Target, a response regulator transcription factor from Alphaproteobacteria: MSVEQKTRVLVIDDDPLILELVSTLLGTLECTVVGSALNGAEGLVLFTEERPDLVLLDFMMPGLSGLETLKKMLEIEPKATVVMLTAVENSAVSDDCILAGAQDFIRKDLPPNDLARRLSDLVNKIRIA

Starting binder, an 85-residue minibinder: DEEEIEEEIDESLEEFAELLYRARDNKIDEDELLAALRAVRRLIEITAKVNPKLAEAIIWIILYVVWGYRLYKKEKRAREEEEKQ

In silico complex, binder last:
Amino acid sequence: MSVEQKTRVLVIDDDPLILELVSTLLGTLECTVVGSALNGAEGLVLFTEERPDLVLLDFMMPGLSGLETLKKMLEIEPKATVVMLTAVENSAVSDDCILAGAQDFIRKDLPPNDLARRLSDLVNKIRIA
Amino acid sequence: DEEEIEEEIDESLEEFAELLYRARDNKIDEDELLAALRAVRRLIEITAKVNPKLAEAIIWIILYVVWGYRLYKKEKRAREEEEKQ
């Protein structure tokens, strides 16, 4: 039963081109995009409604930030798997997110081949676990 | 009617190529790009049933168009910041 289910993924990013890119890449993998949101508040609603296996969460969002959104998700579901999307590496930012409970980081400015490989590795880890 | 489906796919690819030329020349609105990409994505599912290799090619074209457009916007912002100094 659980082995046959595809990983359910929620994508949150204020850049609609990122949502399209990531969703299209996930469509080539053993997963299902159950929702996408352009901000943290909408993301939290979908998180509660859809109960995803994996959340891909943009770090830099206007309004409710990625870090604040991460914290709120983990208050709702402490075992949630949230991976941050970042445009640049910043060790101070990554430390704050890891301390708050983020599972990992993925650079969203990678070429599609490299991004697909990173997403595939992530989806496969969750499916095995 | 596989011939009708293939004609629809060909027409969509021609529209997509025109969109790529406009994007290269900075003549495209981001909302137009998104709408066109979503329309082509919807046709991918139909295409996969009759021509899986073409469907895969369309997927990767979409991915590289989006990535290239974002790279272009990033470079454009950097140049504008330099010119203001």

The target site has a helical stretch carrying P16, L17, I18, E20, L21, T24, L25 and T28, with D15 in the preceding loop. Beside it, the K108–P111 loop leads into helical P112 and N113. The binder meets the first stretch with its helix 2, and both regions with its helix 3. All structures and binding effects here are predicted by computer, not measured in a laboratory.

Each candidate is compared with the parent sequence, the best design up to that point. Swaps are always in the binder.

The first candidate combines R38→K and R41→H in helix 2. Both arginines form salt bridges with target E20, and R41 also hydrogen-bonds to target T24. The variant is a keeper, predicted to bind better, and becomes the parent. K38 has no steady target contact, while H41 hydrogen-bonds to E20 and rests against E20 and T24. A compact polar ring may suit this spot better than a long, flexible arginine, though the swaps are not tested separately.

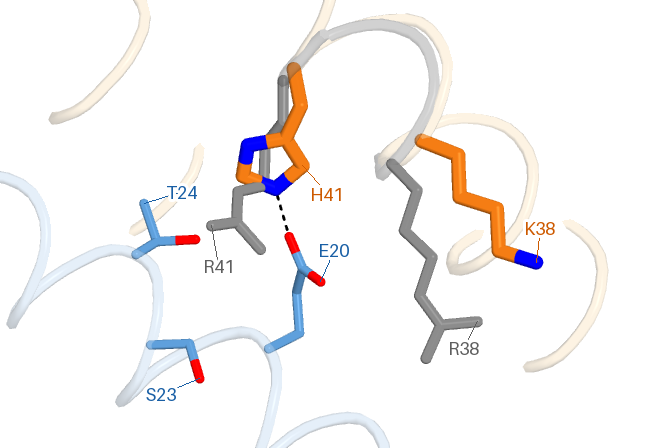
R41→H and R38→K near target E20, S23 and T24, with old side chains gray, new ones orange and target residues blue. These views use one predicted model apiece and draw its polar contacts as dashes; the text goes by what most predictions agree on, which may be fewer bonds.

Next come L34→I, L63→I and R70→Y. On the target, L34 touches P16 and L17, and L63 touches L21, T24, L25 and P112. R70 pairs with D15 and lies against L17 and I18. This form is predicted to perform better than the parent, and all three swaps carry forward. I34 keeps the same contacts, I63 lets go of L21, and Y70 packs against I18 and D109. Binder V66 and W67 now reach L21. Better nonpolar packing may outweigh the lost salt bridge, but no single swap can take the credit.

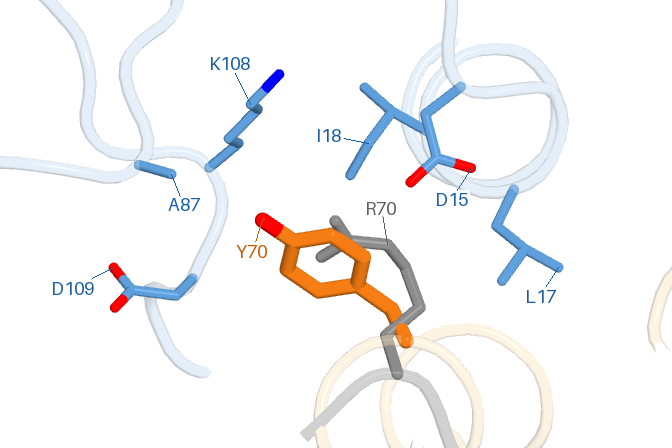
R70→Y among target D15, L17, I18, K108 and D109.

E30→H, I34→L and K73→R all concern residues that touch target L17. E30 also sits near the like-charged target D15, I34 touches target P16, and K73 forms a salt bridge with D15. Predicted binding worsens, and the parent stays. R73 keeps the lysine's contacts, but H30 only grazes P16 and L17, and L34 has no steady partner. Looser cover of this nonpolar patch may cost more than removing the charge repulsion gains.

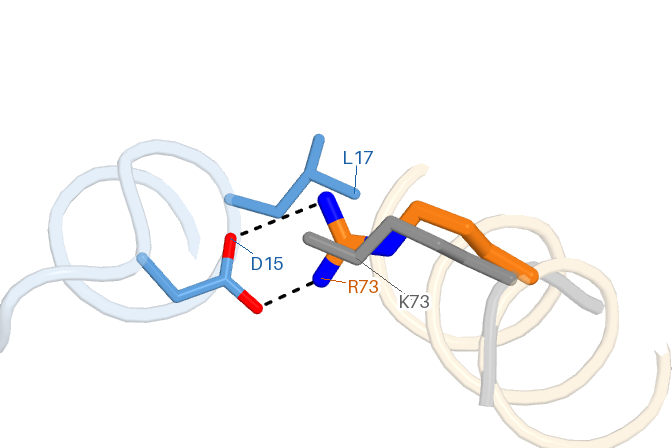
K73→R beside target D15 and L17.

L33→Q and I34→H make two helix 2 positions polar. L33 only brushes target L17, while I34 packs against target P16 and L17. The variant is dropped, with far worse predicted binding. Q33 remains peripheral, H34 makes no lasting contact, and binder E30 comes off L17. Polar side chains are probably poor partners for this proline and leucine.

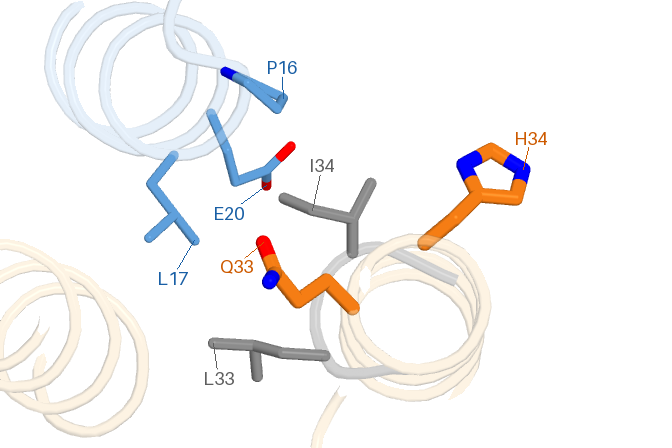
I34→H and L33→Q near target P16, L17 and E20.

Y64→T, V66→A and L71→K fall in helix 3. Y64 lies on target P112 and hydrogen-bonds to target N113. V66 touches target L17, E20 and L21, and L71 hardly reaches target D109. This form is expected to perform worse than the parent and is set aside. T64 loses both partners, A66 keeps only L21, and K71 forms no salt bridge with D109. The smaller side chains at 64 and 66 likely leave the interface underfilled.

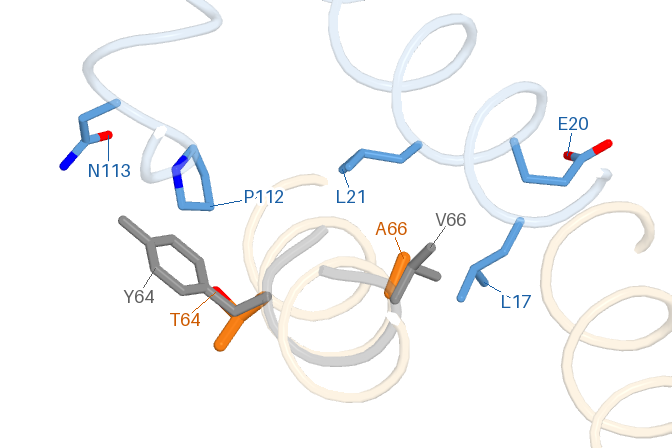
V66→A and Y64→T with target L17, E20, L21, P112 and N113.

Y64→Q replaces the same tyrosine on target P112 and N113, and K73→V replaces the lysine on target D15 and L17. Predicted binding worsens sharply, so neither is kept. The model cannot place this binder with confidence, leaving no new contacts to read. Losing both a ring and a charge pair, at separate parts of the site, is a plausible cause.

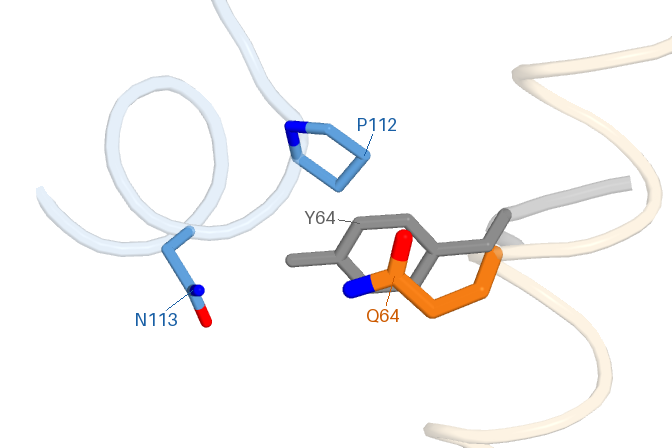
Y64→Q with target P112 and N113.

The next pair is L37→Q and W67→V. L37 rests against target E20. W67 spans target L21, L110, P111 and P112 and hydrogen-bonds to the L110 backbone. The variant is predicted to bind far worse and is dropped. Its position on the target is uncertain. Valine has neither the reach nor the hydrogen-bond donor of tryptophan, which may explain the loss, although Q37 could contribute.

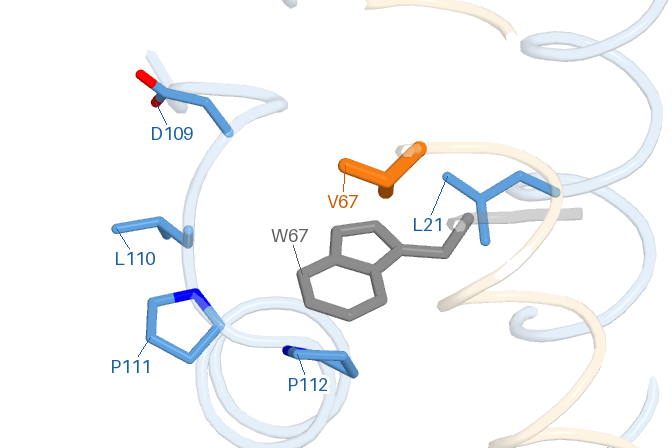
W67→V with target L21 and the D109–P112 stretch.

Y64→E changes only the tyrosine that contacts target P112 and N113. In the model, this form performs far worse than the parent, which is retained. E64 scarcely reaches P112 and loses the hydrogen bond. Binder Y70 and K74 also let go of target D109, and binder H41 stops packing on target E20. Aromatic rings stack well on proline, so the tyrosine probably helps seat helix 3. An added negative charge may also be unwelcome at this acidic site.

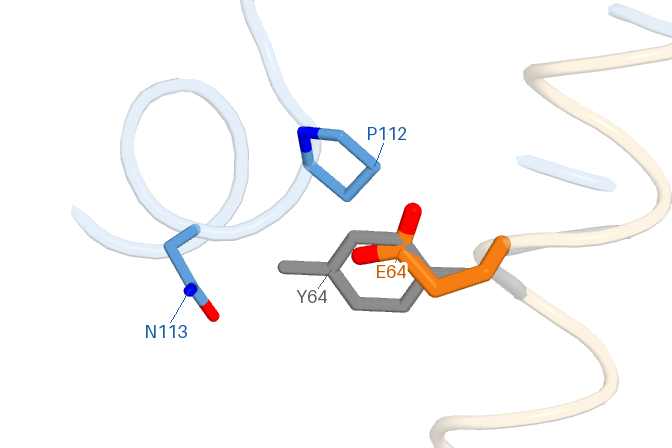
Y64→E beside target P112 and N113.

I63→A shortens a side chain that sits among target T24, L25 and P112. Computed binding worsens, and the isoleucine stays. A63 touches only P112. Neighbouring contacts shift, with binder I59 reaching target T28 and binder W67 leaving target L21. A methyl group seems too small to fill the space between the two parts of the site.

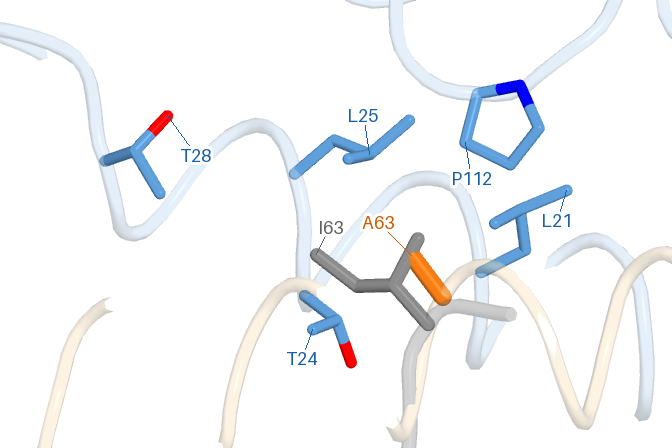
I63→A among target L21, T24, L25, T28 and P112.

L37→N, H41→R and W67→Y come together. L37 touches target E20, H41 touches target E20 and T24, and W67 covers target L21 and L110–P112. The variant is dropped, as it is predicted to bind worse. N37 hydrogen-bonds to E20 and T24, and R41 forms a salt bridge with E20. Y67 keeps the packing but not the bond to the L110 backbone, and binder V66 loses target L17 and E20. The new polar contacts may not repay the cost of shedding water, but the responsible swap is unclear.

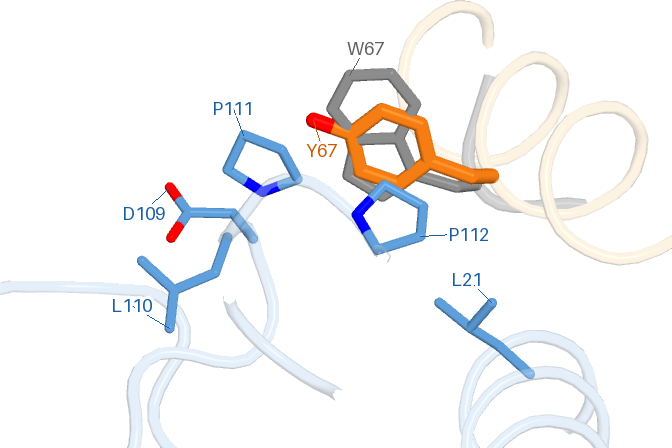
W67→Y with target L21, D109, L110, P111 and P112.

L37→Y alone puts a ring in place of the leucine against target E20. Predictions rank this form below the parent, so it is not kept. Y37 still touches E20 and adds a hydrogen bond to target T24, and binder K38 gains a salt bridge with E20. However, binder H41 loses its hold on E20, and binder V66 leaves target L17. The larger ring seems to displace useful contacts made by its neighbours.

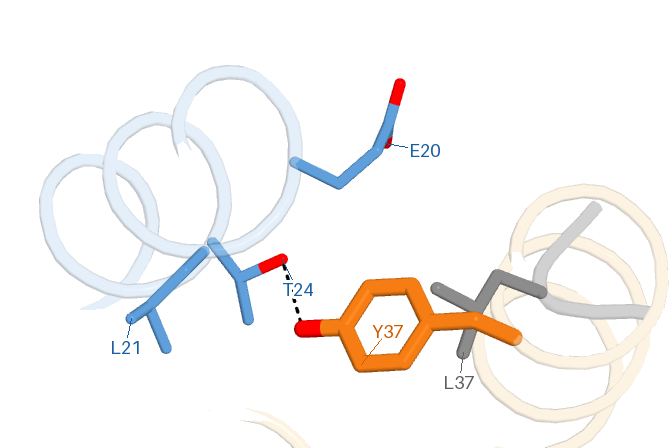
L37→Y beside target E20, L21 and T24.

L37→G removes the side chain resting on target E20, and K73→Q neutralizes the residue that pairs with target D15 and touches target L17. Predicted binding worsens greatly, and the parent stands. G37 and Q73 make only faint contact, the salt bridge is gone, and binder H41 and V66 each lose some packing. Glycine may also destabilize helix 2, adding to the likely cost of the missing charge.

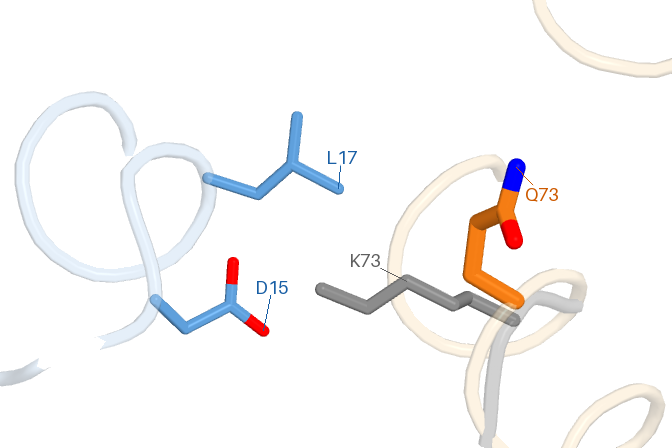
K73→Q near target D15 and L17.

E30→L and K74→E both alter charge. E30 touches target L17 close to target D15, and K74 forms a salt bridge with target D109. The variant is predicted to bind far worse and is discarded. L30 packs against target P16 and L17, but E74 loses the salt bridge and sits near the like-charged D15. The charge reversal is the likelier culprit, though it is not tested alone.

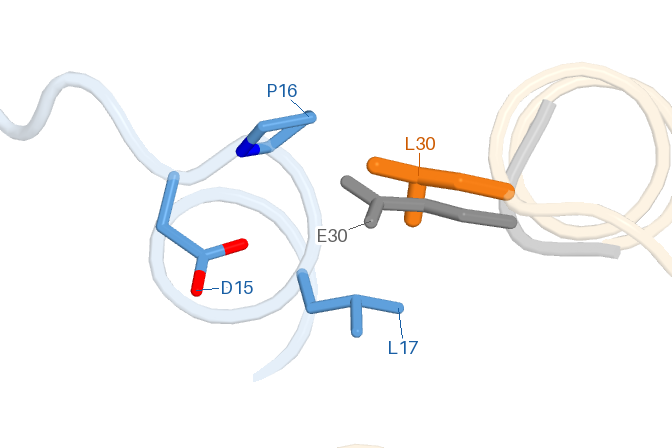
E30→L beside target D15, P16 and L17.

L33→K changes a leucine in marginal contact with target L17. This form is computed to perform far worse than the parent and goes no further. K33 has no steady target partner. Binder E30 leaves L17, binder V66 leaves target E20, and binder K73 loses its salt bridge with target D15. The leucine's own contact does not explain so large a loss. It may support the binder's helix packing, which would also fit the result of the L33→Q candidate.

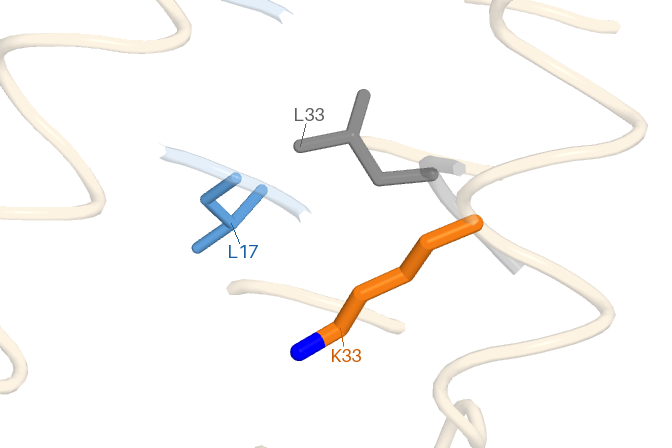
L33→K near target L17.

L37→P and Y64→M replace the leucine on target E20 and the tyrosine on target P112 and N113. Predicted binding falls steeply, and both swaps are dropped. No reliable model of the complex emerges. Proline tends to break a helix, and methionine lacks the tyrosine's ring and hydroxyl, so either could be responsible.

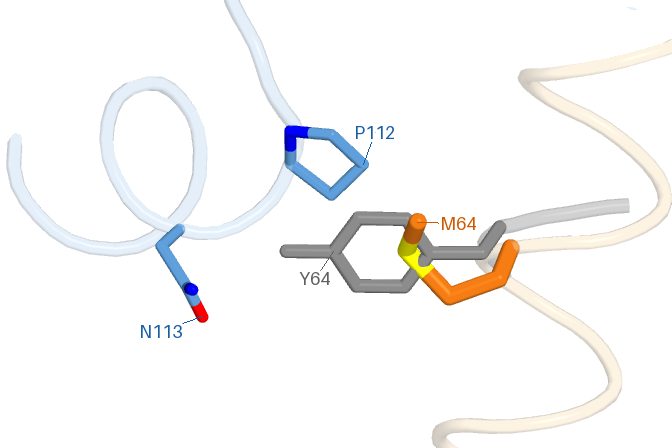
Y64→M with target P112 and N113.

E30→D shortens the acid near target D15 and L17. With it, H41→R replaces the histidine that hydrogen-bonds to target E20 and packs against E20 and target T24. The variant is a drop, with far worse predicted binding. D30 keeps the same contacts, including the repulsion. R41 forms a salt bridge with E20 but loses the packing. This fits a preference for histidine at 41, although aspartate, a poorer helix former than glutamate, may share the blame.

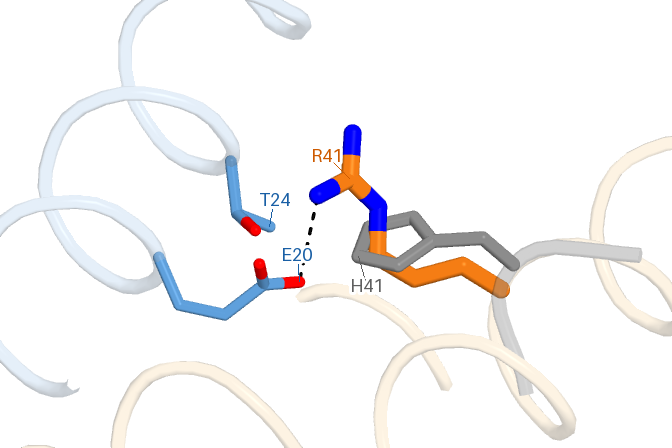
H41→R beside target E20 and T24.

I34→L, this time alone, alters the residue on target P16 and L17. This form is predicted to perform better than the parent and replaces it. L34 keeps both contacts, while binder I62 gains target T24 and binder W67 gains a hydrogen bond to the target D109 backbone. Leucine suits helices better than isoleucine and may let the binder settle more closely. The earlier loss with this swap therefore probably involves its companions, E30→H and K73→R.

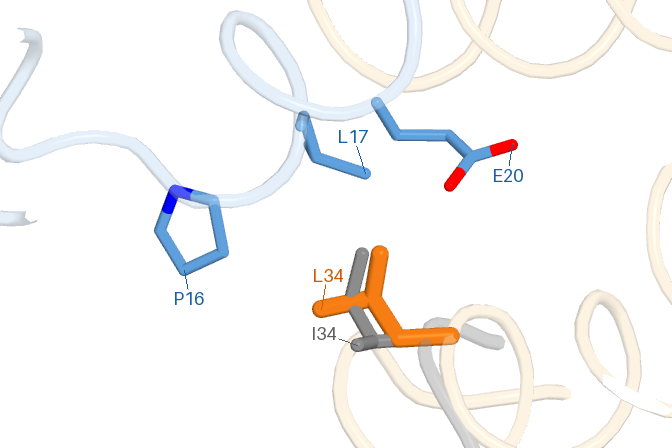
I34→L beside target P16, L17 and E20.

I59→A and W67→Y are both in helix 3. I59 just brushes target T24 and T28. W67 covers target L21 and L110–P112 and hydrogen-bonds to the target backbone at D109 and L110. Predicted binding improves, and both swaps are kept. A59 stays peripheral, and Y67 retains the packing and the D109 bond. Elsewhere, binder L34 reaches target E20, H41 bonds to target T24, and W60 reaches target A116, while K73 leaves target L17. Less bulk may allow a closer fit, but neither swap is isolated, and Y67 also appears in an earlier, lower-ranked combination.

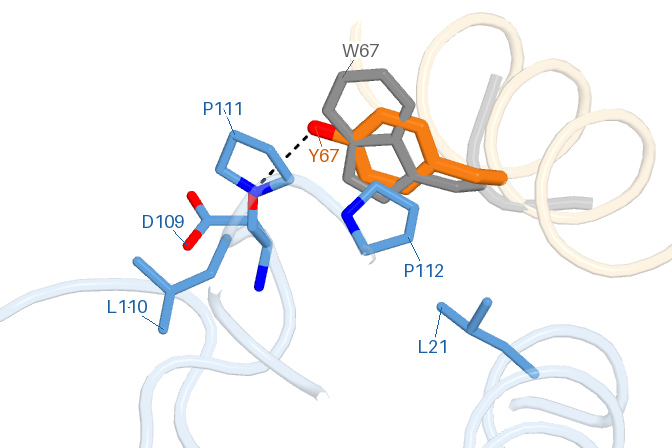
W67→Y against target L21 and D109–P112.

That candidate is the best overall, with a confidently modelled interface and far better predicted binding than the start. It carries R38→K, R41→H, I59→A, L63→I, W67→Y and R70→Y.

Final binder: DEEEIEEEIDESLEEFAELLYRARDNKIDEDELLAALKAVHRLIEITAKVNPKLAEAIAWIIIYVVYGYYLYKKEKRAREEEEKQ

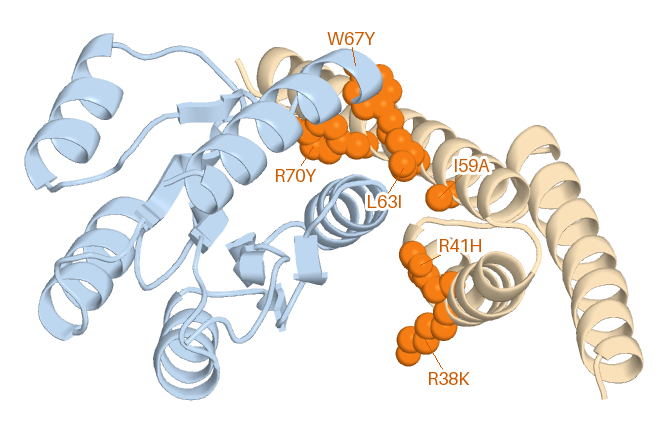
The final complex, with the target pale blue, the binder pale orange and side chains that differ from the start as orange spheres.

The predictions favor a binder that covers the target's leucines and prolines with well-fitted nonpolar and aromatic side chains. On helix 3, W60 and I63 cover target L25 and P112, V66 lies on target L17 and L21, and Y70 meets target I18. Position 64 does best as tyrosine, against target P112 and N113. Position 67 appears to need an aromatic ring that spans target L21 and the L110–P112 stretch and can hydrogen-bond to the loop backbone. On helix 2, the favored residues are leucine at 33, 34 and 37, and histidine at 41 facing target E20 and T24. At the edge, K73 and K74 supply positive partners for target D15 and D109.

The same predictions argue against polar side chains at 33 and 34, shrinking 63 or replacing Y64. With less certainty, since these changes come only in combinations, they also disfavor glycine or proline at 37, arginine at 41, small residues at 66 and 67, and loss of positive charge at 73 or 74. An extra hydrogen bond or salt bridge is not enough to improve predicted binding when the surrounding packing suffers.